The target is a glutamine-hydrolyzing GMP synthase from Chitinibacteraceae, or possibly one domain of it. The binding site spans helices, nearby strands and loops, and the start of the chain.

Target sequence: MKPHPSPWPALVIQFSPDDGAAFLGQWLTQHGQPWQLIDTSRGDVIPALTGFGGVALLGGTMSAYDDFPARAPVEALIRAAVAQDVPVLGHCLGGQLLAQALGGTVARGPQPEIGWHPVDFNGHPLGHHWFGTPQHPTLMHWHYDALTPPPGSTLLARSSQCACQAFAMGNLHLGMQFHIEVDRAKVELWLIGCAAEVEAQQHIGSVQTLAEIRAHIERHLAASQALAAHIYTRWLHQFRRAHATWQQASTQHG

The binder is a 118-residue nanobody with three variable loops, CDR1 to CDR3. Its residues are numbered sequentially, not by an antibody scheme.

Starting design: QVQLVESGGGLVQPGGSLRLSCAASGFTFTDYSMNWYRQVPGQGLEWVTSIEDDGDTDYADSVKGRFTVSRDNPKSTVSLQMNSLKPEDTGVYYCMALEMGYSANEHWGQGTQVTVSS

All structures and binding outcomes here come from computation, not measurement. Each trial edits the best design so far, called the parent, which stays in place unless a variant beats it.

## Trial 1: D58P and Y102F

Binder Asp58 forms a salt bridge with target Arg234. Binder Tyr102 rests against target Val82, Met169 and His173, and its backbone hydrogen-bonds to that of target Gly170. Is D58P with Y102F bad news for binding?

Prediction: Yes, binding suffers. The variant cannot be placed reliably on the target. Proline removes a charge and constrains the backbone, while phenylalanine drops a hydroxyl; either could be responsible.

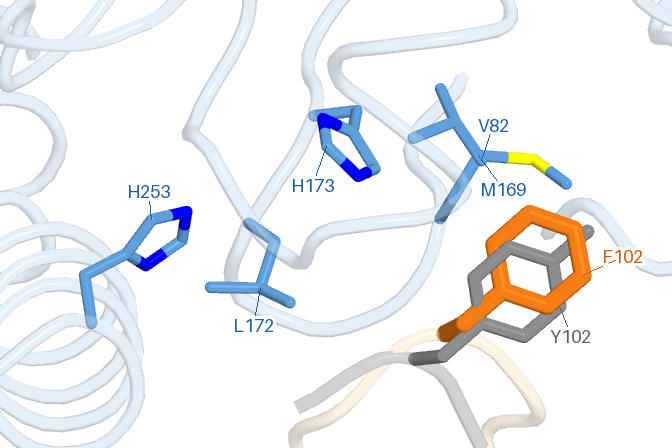
Y102F beside target Val82, Met169 and His173, with the old side chain gray, the new one orange and target residues blue. These views use one predicted model apiece and draw its polar contacts as dashes; the discussion ignores those that don't recur across predictions.

## Trial 2: E52R

In CDR2, binder Glu52 touches target Met1, hydrogen-bonds to target His129 and pairs with target Arg234. Can you order E52R without worrying about losing binding?

Prediction: No, binding likely drops sharply. No dependable pose emerges, but a positive charge facing target Arg234 probably turns attraction into repulsion.

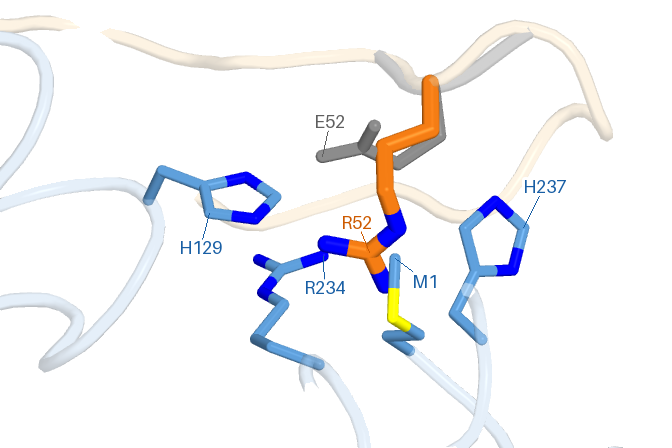
E52R laid onto the parent's pose, near target Met1, His129 and Arg234.

## Trial 3: E52P

E52P replaces the same binder glutamate, the partner of target His129 and Arg234. Which tag fits: better, worse or tie?

Prediction: Worse. The new contacts are uncertain. Proline cannot form the salt bridge, but it adds no repelling charge, which may be why it costs less than arginine.

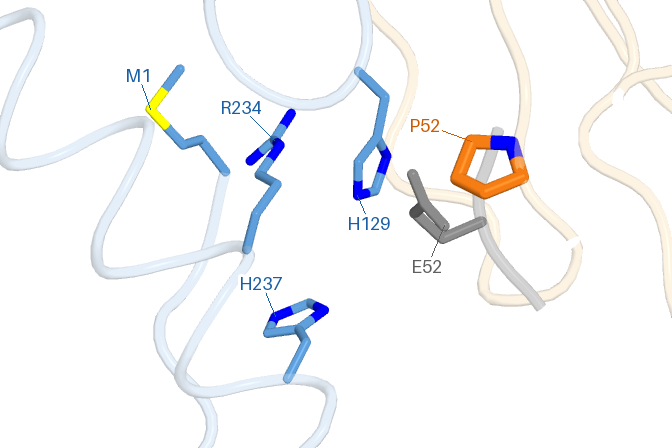
E52P near target Met1, His129 and Arg234.

## Trial 4: E52K

E52K puts lysine where binder Glu52 meets target Arg234. True or false: this variant binds less tightly than the parent?

Prediction: True, far less tightly. There is no trustworthy pose to inspect, but both positive replacements fare worse than proline, suggesting that charge matters here.

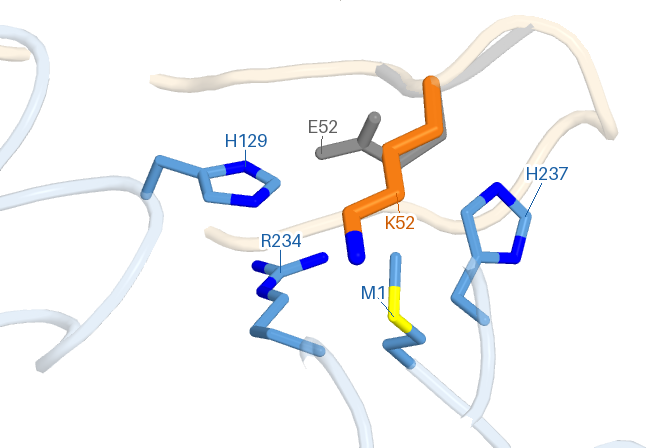
E52K overlaid on the parent's pose, with target His129, Arg234 and His237.

## Trial 5: G101I and Y102R

In CDR3, binder Gly101 and Tyr102 make backbone hydrogen bonds to target Asn171 and Gly170, and the tyrosine lies against target Val82, Met169 and His173. Does G101I with Y102R reduce affinity?

Prediction: No, it stays about the same. Binder Ile101 now touches target Leu172 and Arg241, binder Arg102 forms a salt bridge with target Asp85, and binder Met100 takes up a backbone bond to target Asn171. These contacts seem to offset those lost. Neither edit is kept.

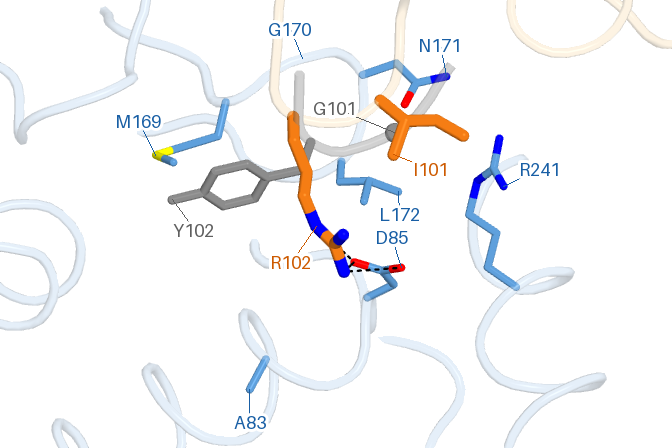
G101I and Y102R among target Asp85, Asn171, Leu172 and Arg241.

## Trial 6: D54T and M100I

Binder Asp54 touches and hydrogen-bonds to target His237, while binder Met100 leans on target Asn171. Does D54T with M100I make the binder less effective?

Prediction: Yes, far less effective. Its position on the target is unresolved. Losing the acid could hurt, as could branching close to the backbone at either position; the pair does not separate these causes.

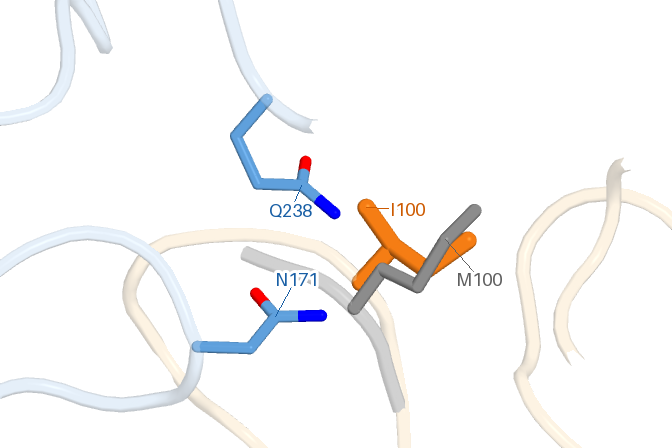
M100I near target Asn171 and Gln238.

## Trial 7: A104N

Binder Ala104 only grazes target Leu126 and Gly170. Does A104N spell trouble for binding?

Prediction: Yes, binding suffers badly. With no reliable pose, contacts cannot explain the loss. Perhaps a larger, polar side chain lacks room or disturbs CDR3.

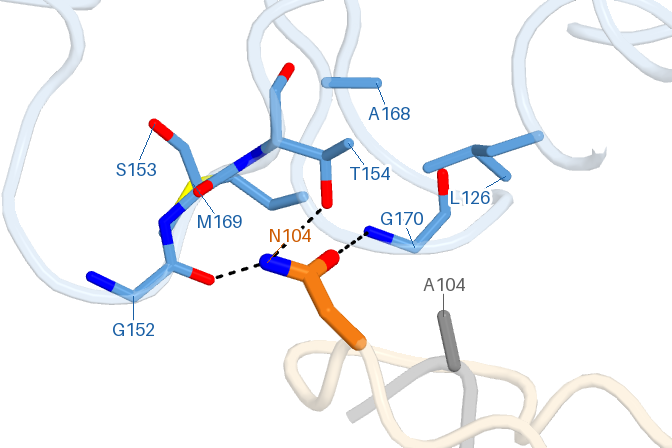
A104N near target Leu126, Thr154 and Gly170.

## Trial 8: M100Q and G101T

Binder Met100 and Gly101 both meet target Asn171, the first by packing and the second through its backbone. Is M100Q with G101T safe to order?

Prediction: No, binding likely falls steeply. The bound arrangement is unclear. Glycine has already been replaced without loss in trial 5, so these particular polar residues, singly or together, may be the problem.

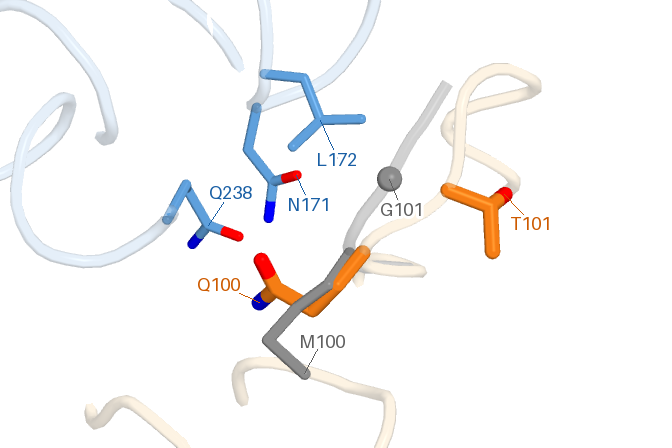
M100Q and G101T laid onto the parent's pose, beside target Asn171, Leu172 and Gln238.

## Trial 9: M100L

M100L changes only the binder methionine that rests on target Asn171. Would you tag it better, worse or tie?

Prediction: Better. Leucine keeps that contact, and binder Glu52 gains packing against target Arg234. A less flexible hydrophobic side chain may steady the loop, though the local contacts reveal little. This variant becomes the parent.

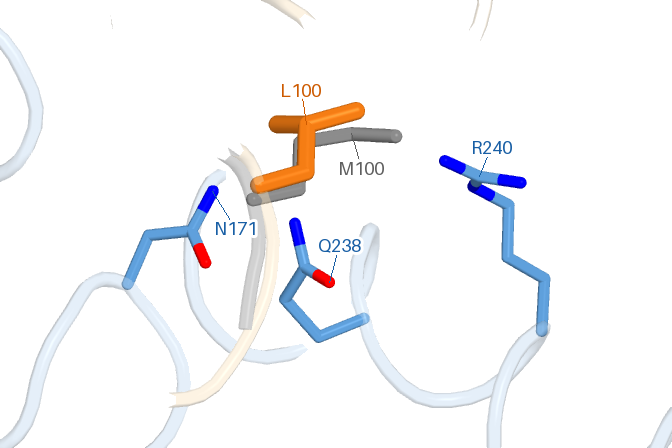
M100L beside target Asn171, Gln238 and Arg240.

## Trial 10: M96V

At the base of CDR3, binder Met96 sits against target Pro125. True or false: M96V loosens binding relative to the parent?

Prediction: True, by a wide margin. Valine makes no lasting target contact. Binder Glu52 also loses its hold on target Arg234, and binder Asp53 loses a hydrogen bond to target His237. Methionine's reach probably helps seat the wider interface.

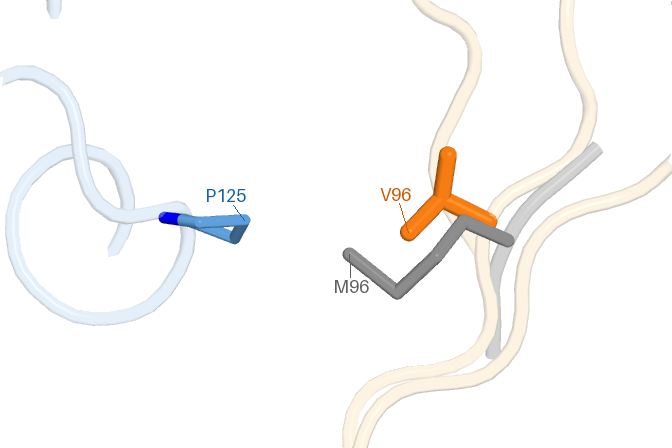
M96V with target Pro125.

## Trial 11: Y102W

In this parent, binder Tyr102 contacts target Met169 and His173 and bonds to the backbone of target Gly170. Does Y102W reduce affinity?

Prediction: Yes, greatly. No convincing pose results. The rigid double ring may be too bulky here, whereas the flexible arginine of trial 5 can reach another partner.

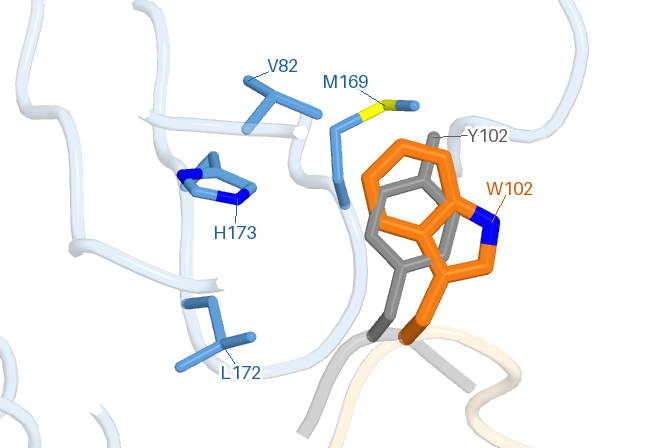
Y102W near target Val82, Met169 and His173.

## Trial 12: D56F

Binder Asp56, in CDR2, lies against target Met1. Does D56F leave the binder less effective?

Prediction: No, far more effective. The ring contacts target Met1, Arg234 and His237, plausibly covering surface that a short acid cannot. Binder Glu52 and Asp54 gain salt bridges to target Arg240, and Glu52 switches its hydrogen bond from target His129 to Gln238.

Some contacts go: binder Glu52 no longer packs against target Arg234, and binder Asp53 releases target His237. D56F joins M100L in the parent.

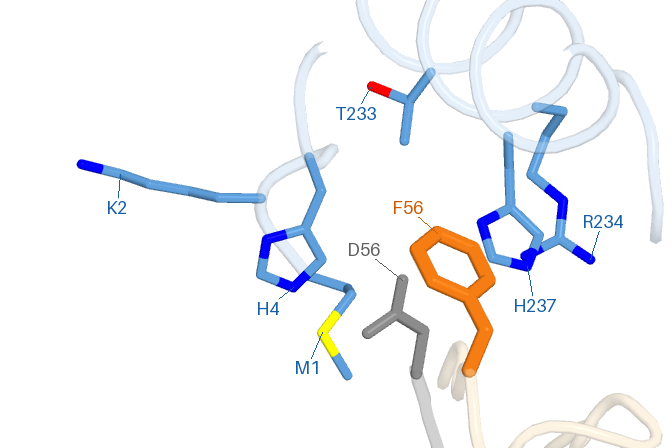
D56F among target Met1, Thr233, Arg234 and His237.

## Trial 13: D54L and T57I

Binder Asp54 now bonds to target His237 and Arg240, while binder Thr57 just brushes target Met1. Is D54L with T57I bad news?

Prediction: Yes, binding suffers heavily. Binder Leu54 touches target His237 without the polar bonds, and binder Ile57 finds no steady partner. The pose shifts: despite some new contacts, binder Tyr37 loses contacts with target Pro125 and His128, and binder Glu52 its bridge to target Arg234. Both trials that remove Asp54 fare poorly, hinting that the acid matters, but neither isolates it.

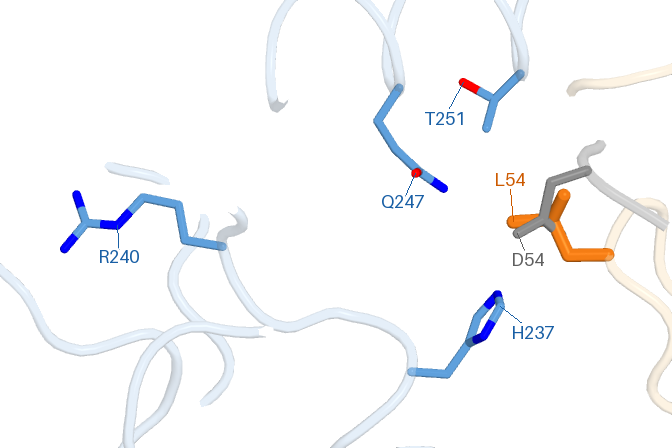
D54L near target His237 and Arg240.

## Trial 14: E106L

Binder Glu106, in CDR3, scarcely reaches target His124 and Pro125. Can you order E106L without fear of losing binding?

Prediction: Yes, binding should hold steady. Leucine settles against target Pro125, a sensible hydrophobic match that apparently adds too little by itself. The parent is unchanged.

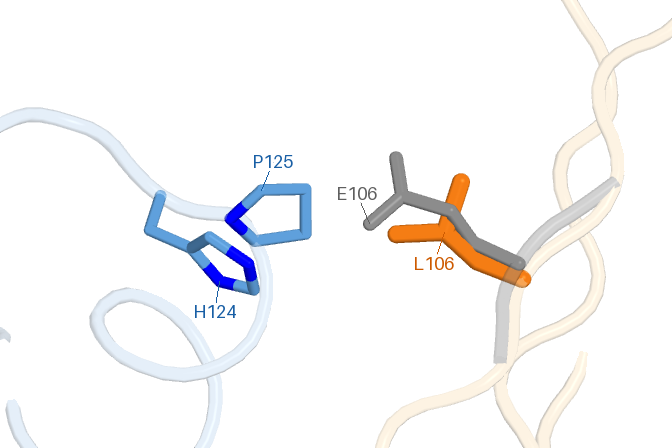
E106L beside target His124 and Pro125.

## Trial 15: S33E and E106L

Binder Ser33, in CDR1, has no stable target contact, and binder Glu106 still skims target His124 and Pro125. Is S33E with E106L better, worse or a tie?

Prediction: Better. Binder Glu33 hydrogen-bonds to target His129 and forms a salt bridge with target Arg234, while binder Leu106 meets target Pro125. That arginine also gains a hydrogen bond from binder Ser50 and a salt bridge from binder Asp58, though it loses contact with binder Phe56.

Since E106L alone ties, the gain probably depends on S33E, whose longer, acidic side chain reaches partners that serine cannot. Both edits are carried forward.

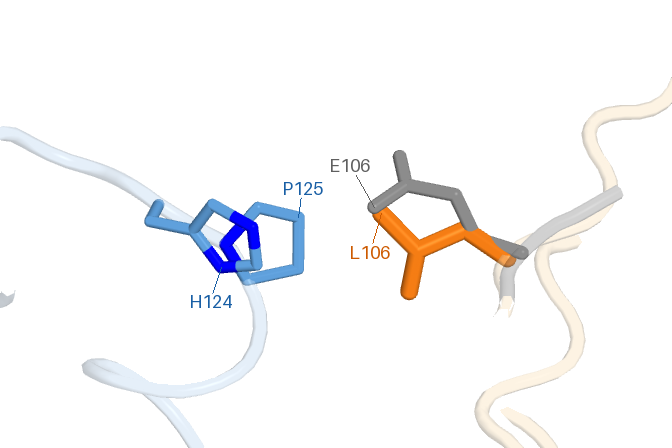
E106L in the double variant, with target His124 and Pro125.

## Trial 16: D58I

Binder Asp58 hydrogen-bonds to target His230 and pairs with target Arg234. True or false: the D58I variant binds less tightly than the parent?

Prediction: True, it binds less tightly. Isoleucine rests against target Arg234 but offers neither polar bond. Binder Trp47, Glu52 and Phe56 gain packing, while binder Tyr37 loses target Pro125. Extra packing seems a poor substitute for the acid, consistent with trial 1.

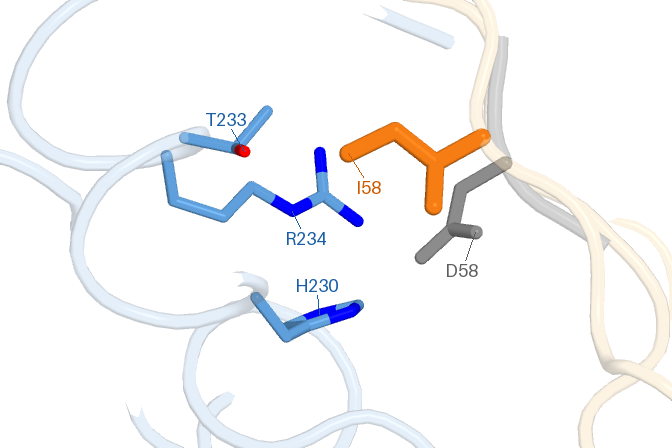
D58I near target His230, Thr233 and Arg234.

## Trial 17: S50Y

Binder Ser50 hydrogen-bonds to target Arg234. Does S50Y lower affinity?

Prediction: Yes, sharply. Tyrosine keeps that bond and touches target His129, but binder Glu33 and Glu52 both lose their salt bridges to target Arg234. The ring probably crowds the charged network.

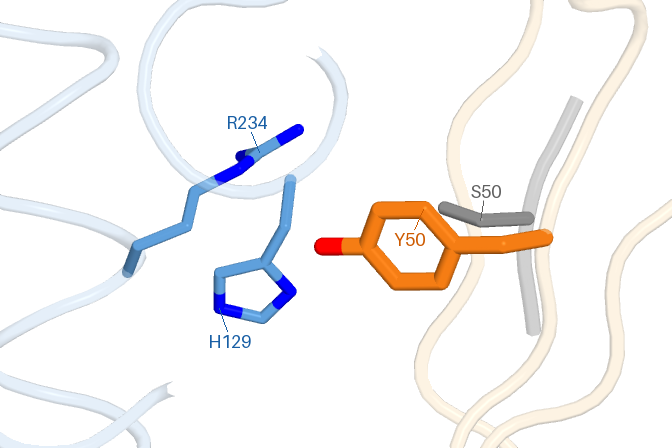
S50Y beside target His129 and Arg234.

## The resulting design

The best design overall comes from trial 15 and carries S33E, D56F, M100L and E106L. It is predicted to bind far better than the start, with a confidently modelled interface.

Final design: QVQLVESGGGLVQPGGSLRLSCAASGFTFTDYEMNWYRQVPGQGLEWVTSIEDDGFTDYADSVKGRFTVSRDNPKSTVSLQMNSLKPEDTGVYYCMALELGYSANLHWGQGTQVTVSS

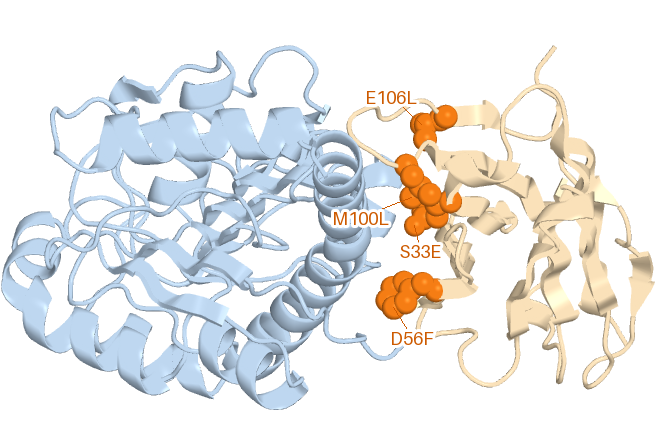
The final complex, with the target pale blue, the binder pale orange and side chains that differ from the start as orange spheres.

## What this target wants

The predictions favor acidic side chains facing target Arg234 and Arg240. Binder Glu33, Glu52 and Asp58 surround the first, helped by a small Ser50, while binder Glu52, Asp53 and Asp54 engage the second. Binder position 56 does better with phenylalanine than with an acid, its ring lying against target Met1, Thr233 and His237.

Around target Pro125 and His128, the favored design packs with binder Tyr37, Trp47 and a long Met96; binder Leu106 adds little alone. Leucine is preferred to methionine at binder position 100, although it is not among the final contacts. Binder Gly101 and Tyr102 pair with the target backbone at Asn171 and Gly170, with isoleucine and arginine together a comparable alternative.

On the binder, the predictions argue against positive charge or proline at 52, giving up the acid at 58, shortening 96 to valine, and enlarging 50 to tyrosine, 102 to tryptophan or 104 to asparagine. Replacing Asp54 also looks risky, though that evidence comes only from paired edits.